Variants of a minibinder against CheW

The target is the chemotaxis protein CheW from Bacillota, and the binder is a helical minibinder of 94 residues.

Target sequence: MTLDTANQYVEFGMGQEQYAIPIQDIHEIIRVQEITRLPHTPAFVEGVINLRGKIVPVISLRKRFGFEDIPLTKRTRIIVINRQDEKVGVLVDHVNKVVRIHDMQAPPERLGTLNGTFFEGIGKSDNGLVSVLKLEHLFEEAGS

Starting design: DNADSVLRFIARLFGLSKKELKKLRKFYKIFAKESGKPTEGQKGFNPTVKFLTILLYYVEKNGLTPKVFFSKGKKHQKDFEKKLKKYGKEVKKQ

Modelled complex:
């Protein structure tokens, strides 16, 4: 019963690629709201949002991964991650659904053009292959 | 508000040590004390966001990175502290 959430992930997309984050790391998923820019931060830092009185930093996953930036759409979402009592929003193209992931394998050294250190692994959902993010390095200004 | 969570995000973003994060927290407390909270008619002002904007602008204008500023920039840190107190007093008067 409670163990079922240990294998559950939120699947989301950017372009034609599918990614996942463990559901236990997710505080909530929201539509895009006004983002206040923080000057002189790395390009992947969009700024901050006011989430019911709390200031939450927001990063763009597209910019973090070096993908071409796109205009916001009705499908654009912010996935608010909560790790060790810290909340950070991640801007993504769209969110699909909650999935279970099986047959997780270690990521290759490179996954397309991306460093494999961004990923916990590559697994299978009922929708096909999905890359599971490793959140540890996502928020650092490494290798700019 | 949740200022400390945001300060920890900034520290992680720029690779600050625990000692350097303590300095960041100290500066924020100085600014927040001096500037006070906005009145209800000044919606949009957030002391955490204002502080970070001032800090990041100061660091950039002096040709530093945040890491260098906190690890090696003791003269700049002292100068910045004076400016925070002065700027905070000016914000409070308005």

All structures are predicted, and every effect comes from comparing computed interfaces, not from measurement.

The starting design sits on CheW through helices 1 and 3. On helix 1, F9 lies against target V45, P57, I59, V88 and F139, while L13 meets target P42, F44 and V45 and shares a backbone hydrogen bond with E141. Binder F14 also touches target P42, and binder R8 and R12 form salt bridges with target E86. Binder N2, V6 and N46 gather around I55 in a target strand. On helix 3, T53 and E60 rest on the target loop residues P39 and H40. Each design below is compared with its parent, the best design so far, and all mutations are in the binder.

The first design is V6Y/Y57K. V6, on helix 1, rests against target I55, and Y57, on helix 3, grazes target H40. Predicted affinity falls sharply, and the starting design remains the parent. Y6 reaches target V48, I55 and P57, and K57 still only grazes H40, but binder F9 loses target I59. The larger ring may keep helix 1 from settling, though the lysine could share the blame.

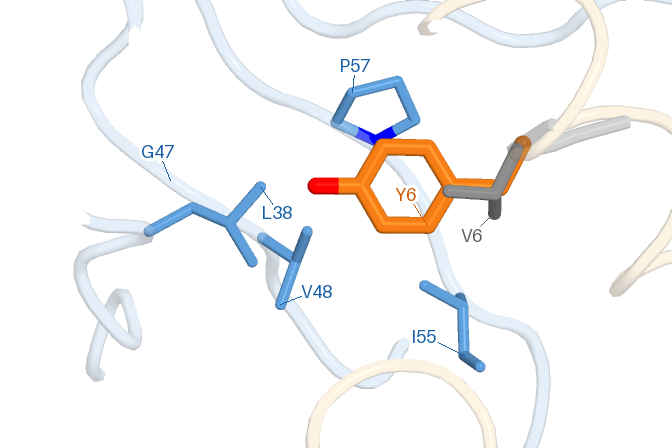
V6Y near target V48, I55 and P57, with the old side chain in gray, the new one in orange and target residues in blue. Dashes in these pictures mark polar contacts in a single prediction; only those that persist from model to model count as bonds in the text.

R12Y/E60L replaces the helix 1 arginine paired with target E86 and the helix 3 glutamate lying against target H40. Predicted binding is much weaker. L60 keeps the H40 contact, while Y12 touches and hydrogen-bonds to target E140. The salt bridge is gone, as is the hydrogen bond from binder R8 to target D85, so the missing charge is a plausible cost.

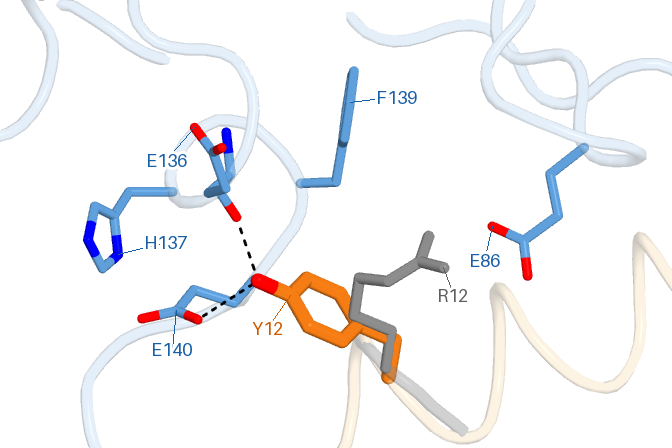
R12Y beside target E86, F139 and E140.

In L13P/V49A, the leucine being replaced sits among target P42, F44 and V45, and the valine, on helix 3, lightly brushes target T36, L38, V48 and I55. The design underperforms badly in silico and cannot be placed reliably on CheW. Proline lacks a backbone NH and tends to distort helices, which could disturb this end of helix 1.

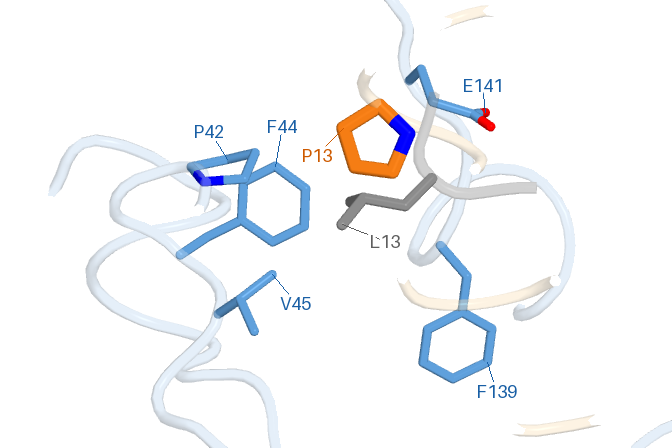
L13P with target P42, F44, V45 and E141.

V59L/G73S changes a helix 3 residue and a loop residue, neither in steady contact with the target. The pair is expected to reduce affinity. The new side chains also stay clear of CheW, yet binder F14 loses target P42 and binder E60 loses target H40. A shift within the binder's fold is possible, but the contacts offer no direct explanation.

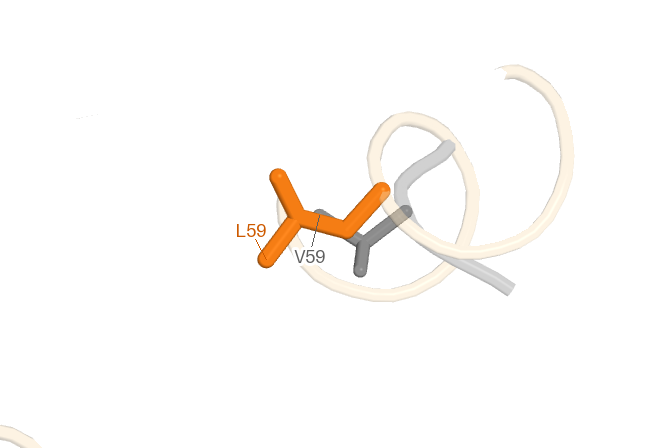
V59L, with no target residue near enough to draw.

Next comes R12H/V49R, at the arginine that pairs with target E86 and the valine that skims target T36, L38, V48 and I55. Predicted affinity drops steeply, and no dependable binding mode emerges. Mostly neutral histidine is probably a poor partner for E86, and arginine brings bulk and charge to a largely nonpolar patch. Either could be responsible.

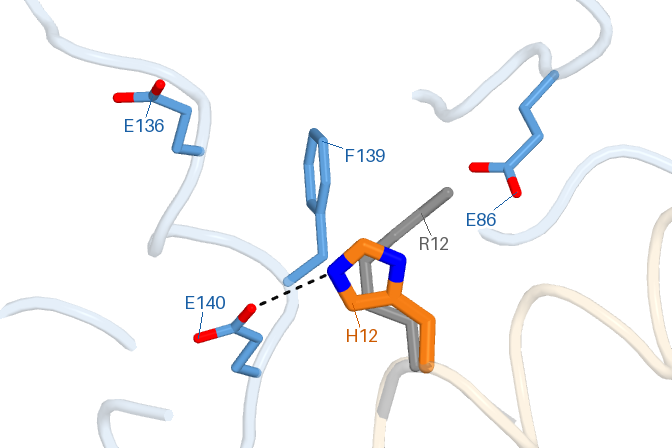
R12H near target E86, E136, F139 and E140.

N2F/L13Y alters a loop asparagine that hydrogen-bonds to the backbone of target I55, along with the leucine facing target P42, F44 and V45. It is expected to hurt considerably. The binder's position becomes uncertain, so no new contacts can be read. Phenylalanine has no side-chain group for that hydrogen bond, and tyrosine may be too large for the leucine's site.

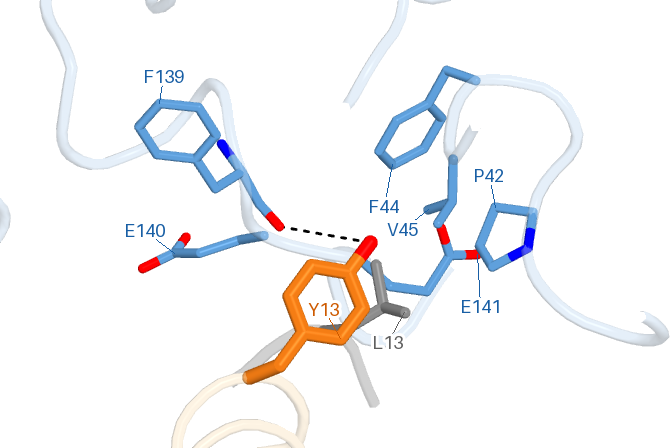
L13Y among target P42, F44, V45 and F139.

S5D/L13K changes two helix 1 residues: S5, at the fringe of target D85, E86 and K87, and L13, against target P42, F44 and V45. Predicted binding is far weaker, with no trustworthy placement. Lysine would put a charge among nonpolar side chains, and aspartate may be repelled by the target's acidic pair.

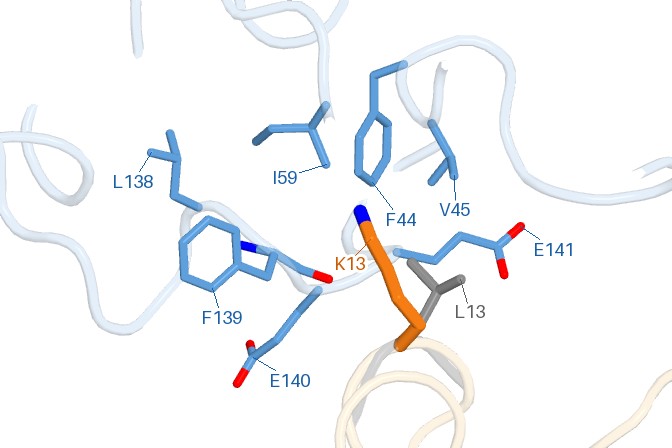
L13K laid onto the parent's pose, near target F44, V45, I59 and F139.

In R8K/K43E, the original R8 lies against target E86, forms a salt bridge with it and hydrogen-bonds to the D85 backbone. Binder K43, on helix 3, has no lasting target contact. Predicted affinity rises, and this design becomes the parent. K8 touches E86 without either polar interaction, and E43 makes no steady contact, so the contacts do not account for the gain. A glutamate near the start of helix 3 might stabilize that helix.

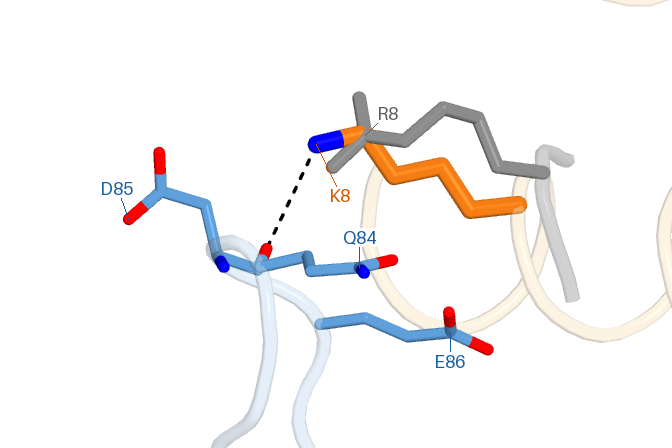
R8K beside target Q84, D85 and E86.

A3T/S5D acts near the start of helix 1. In this parent A3 has no stable target contact, while S5 leans on target K87 and hydrogen-bonds to its backbone. The mutations are expected to reduce affinity greatly and are not kept. T3 stays off the target, D5 only brushes target D85, and binder V6 and K8 lose target P57 and E86, respectively. Aspartate seems ill suited to this acidic neighborhood, though it is never tested alone.

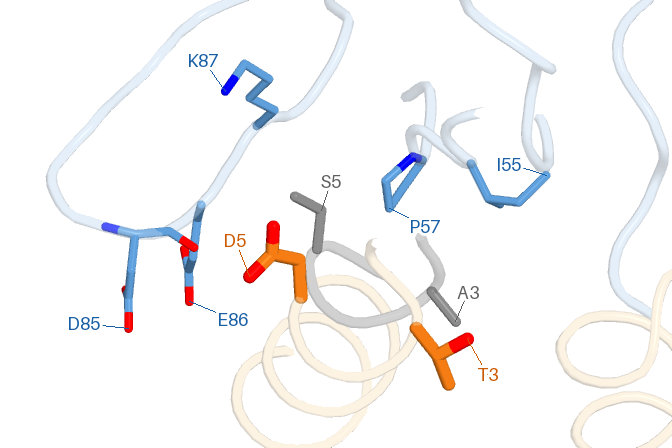
S5D and A3T with target I55, P57, D85, E86 and K87.

K8R/P47L restores arginine where K8 touches target E86 and replaces a helix 3 proline that has no steady target contact. The design outperforms its parent in silico and takes its place. R8 only skims target Q84, D85 and E86, and L47 makes no steady contact. Along helix 3, however, Q42 gains a hydrogen bond to target N50, Y57 reaches target P39, and L56 moves from target H40 to P39. Binder N2 and S5 each give up a contact. Removing the proline plausibly lets helix 3 form more regularly and seat better.

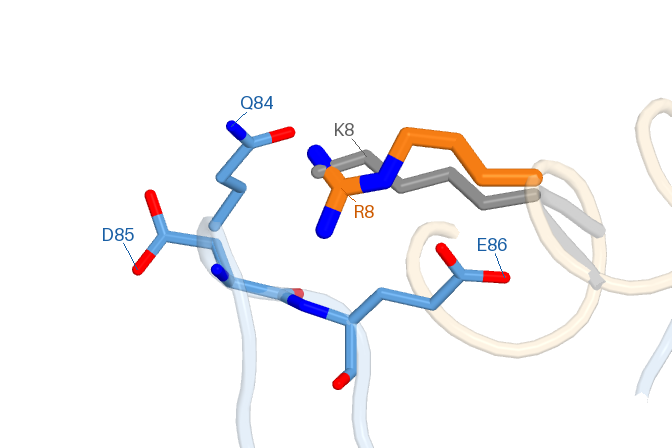
K8R next to target Q84, D85 and E86.

Q42H/T48F changes the helix 3 glutamine bonded to target N50 and the threonine resting on target I55. Predicted affinity is essentially unchanged, so the parent stays. H42 hardly reaches N50, F48 keeps the I55 contact, and binder N2, S5 and V6 each add an interaction. These gains may offset the lost hydrogen bond.

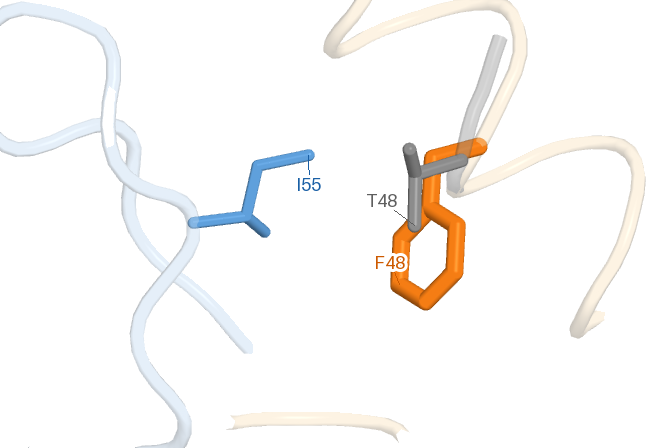
T48F against target I55.

L13F/F45Y involves both contact helices. L13 meets target P42, F44, V45 and E141, and binder F45, on helix 3, covers target V48, I49, N50 and I55. Predicted affinity falls a long way. F13 adds target F139 and E140, and Y45 adds hydrogen bonds to target T36 and the V48 backbone. Meanwhile binder F9, F14 and L56 lose target I59, P42 and P39, respectively. The larger side chains may gain their contacts by displacing other parts of the interface.

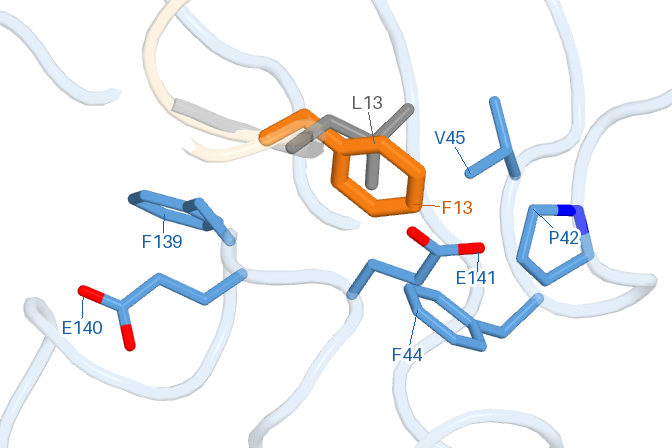
L13F amid target P42, F44, V45, F139, E140 and E141.

L13K/L56V replaces the helix 1 leucine at target P42, F44, V45 and E141 and the helix 3 leucine on target P39. In silico it underperforms by a wide margin, and the complex has no reliable arrangement. Both designs containing K13 behave this way, which suggests a penalty for burying its charge, although the shorter valine could contribute.

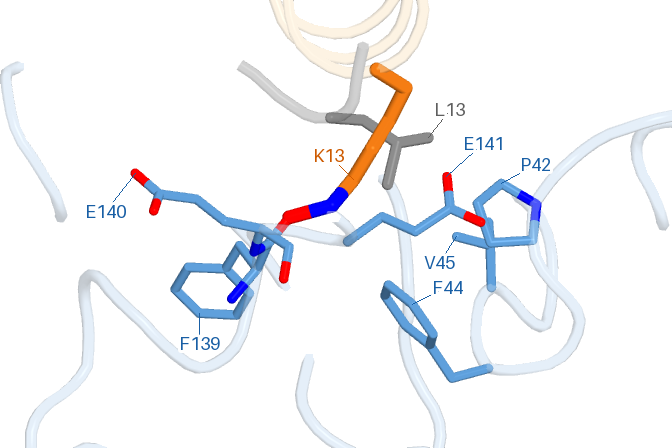
L13K near target P42, F44, V45 and E141.

L13D/F45L changes that same helix 1 leucine together with the phenylalanine spanning target V48, I49, N50 and I55. This is expected to hurt severely, and the binder finds no well-defined position. Aspartate would face nonpolar residues with target E140 and E141 close by, a likely mismatch on both counts. Leucine may also cover the strands less fully than the ring.

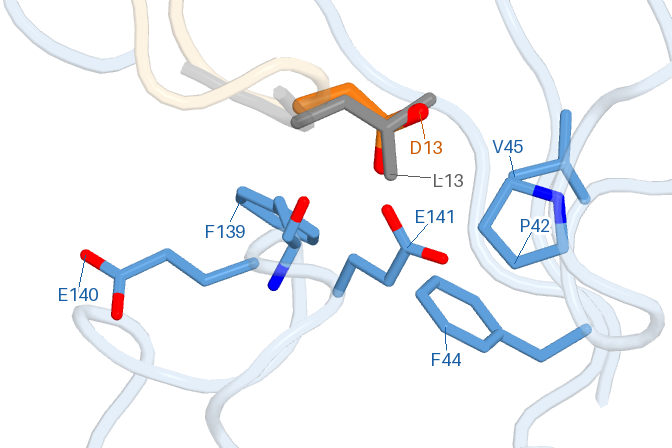
L13D laid onto the parent's pose, with target P42, F44, V45, E140 and E141.

L13F/F14H mutates helix 1 neighbors that both touch target P42, with L13 also reaching F44, V45 and E141. Predicted binding is much weaker. F13 picks up target E140 but loses V45 and the backbone hydrogen bond to E141, while H14 leaves P42 and only grazes E141. Helix 3 also loses contacts with target N50 and P39. The ring at position 13 may fit poorly, and histidine probably offers too little nonpolar surface.

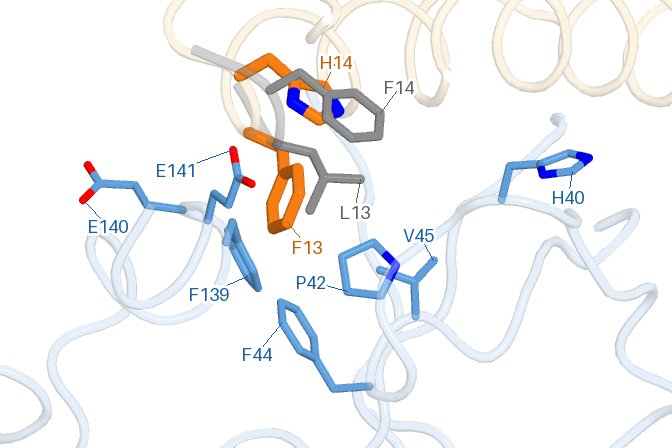
L13F and F14H beside target P42, F44, V45 and E141.

In V6M/F9H, the valine being replaced touches target I55 and P57, and the phenylalanine lies against target V45, P57, I59, V88 and F139. A large loss of affinity is predicted. M6 adds target V48. H9 hydrogen-bonds to target E86 and the K87 backbone but keeps only P57 of the former nonpolar partners. The new polar bonds apparently do not repay leaving that hydrophobic site.

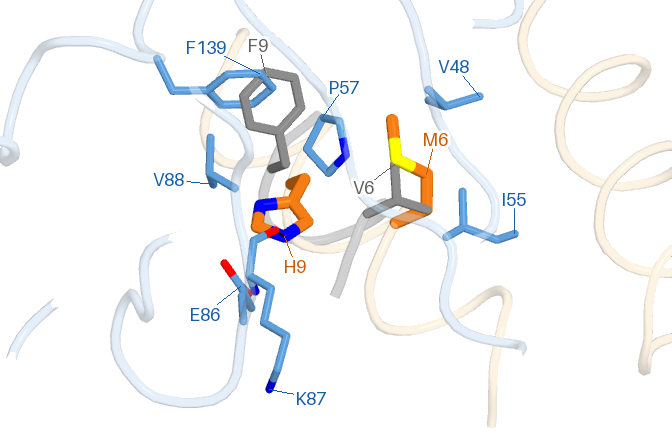
F9H and V6M with target V48, I55, P57, E86 and K87.

F45W/V49I enlarges two helix 3 residues, F45 over target V48, I49, N50 and I55, and V49, which in this parent rests on target T36. Predicted affinity falls. Both replacements keep the same partners, but the hydrogen bonds from binder S5 to target K87 and from binder Q42 to target N50 disappear. The extra bulk may nudge the binder out of position.

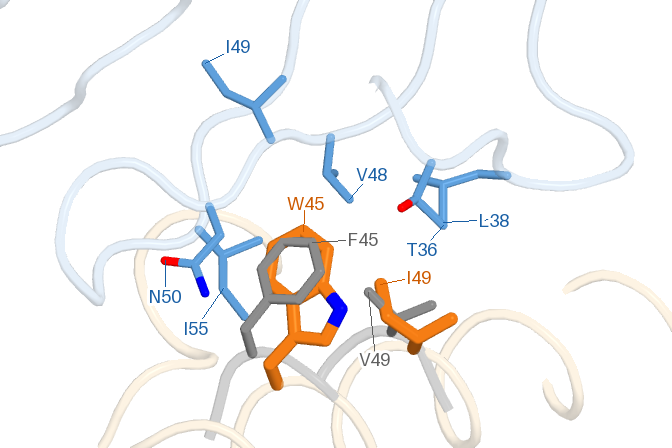
F45W and V49I near target T36, V48, I49, N50 and I55.

R12K/E60H swaps the arginine that pairs with target E86 and touches F139, and the glutamate against target H40. Predicted binding is about the same, and the parent is retained. K12 keeps the salt bridge without the F139 contact, and H60 still lies on H40. This suggests that positive charge matters more at position 12 than the shape of arginine.

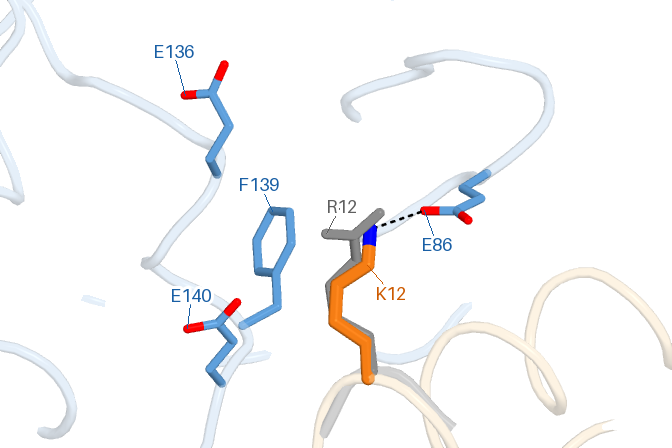
R12K beside target E86 and F139.

R12L/F45Q replaces the same partner of target E86 and the ring covering target V48, I49, N50 and I55. The design underperforms in silico. L12 touches target F139 and E140 but cannot form the salt bridge. Q45 hydrogen-bonds to target T36 and loses I49, while binder S5 and Q42 lose their hydrogen bonds. Both the missing charge and the reduced nonpolar cover are plausible causes.

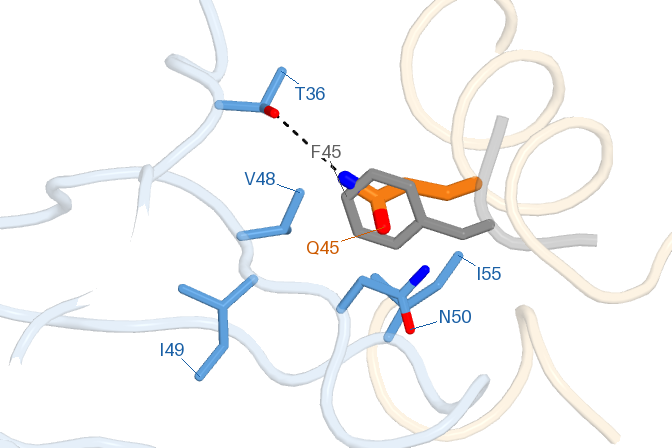
F45Q with target T36, V48, I49, N50 and I55.

The best design overall is the one produced by K8R/P47L: DNADSVLRFIARLFGLSKKELKKLRKFYKIFAKESGKPTEGQEGFNLTVKFLTILLYYVEKNGLTPKVFFSKGKKHQKDFEKKLKKYGKEVKKQ

Its predicted binding is far stronger than that of the start, and its interface is modelled with confidence. Because position 8 returns to arginine, it differs from the start only by K43E/P47L. Neither residue steadily touches CheW, so the pair probably acts through the shape or stability of helix 3.

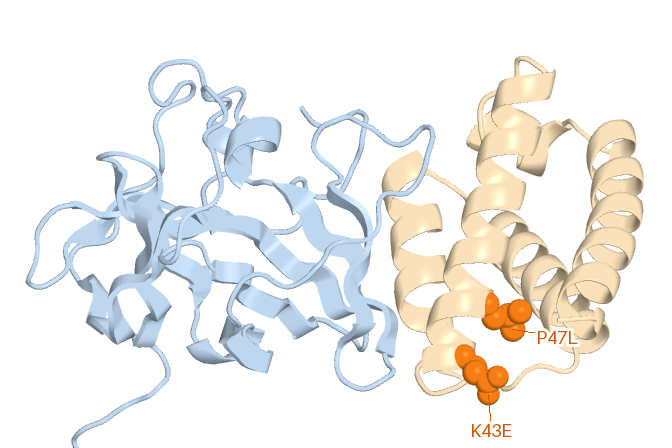
The final complex, with CheW in pale blue, the binder in pale orange and the changed side chains E43 and L47 as orange spheres.

Against CheW, the predictions favor two helices that cover a mostly nonpolar surface with closely fitted side chains. On helix 1, they favor phenylalanine at position 9 for the site formed by target V45, P57, I59, V88 and F139, leucine at 13 against target P42, F44 and V45, and phenylalanine at 14 beside P42. Around these, the preferred designs keep a compact valine at 6, serine at 5 for the target K87 backbone, and arginine or lysine at 12 for target E86. On helix 3, they keep phenylalanine at 45 over the target strands and valine at 49 by target T36, while binder L52, T53, L56, Y57 and E60 follow the target loop from L38 to H40. Glutamate at 43 with leucine at 47 appears to support this helix, and positions 8, 42, 48 and 60 show some tolerance.

The predictions argue against proline within the contact helices, charged or aromatic residues at 13, aspartate at 5, loss of the positive charge at 12, and polar or bulkier substitutes for the interface phenylalanines. Since the mutations come in pairs, these single-position preferences remain inferences. Overall, the predictions favor keeping both helices seated over adding contacts at any one side chain.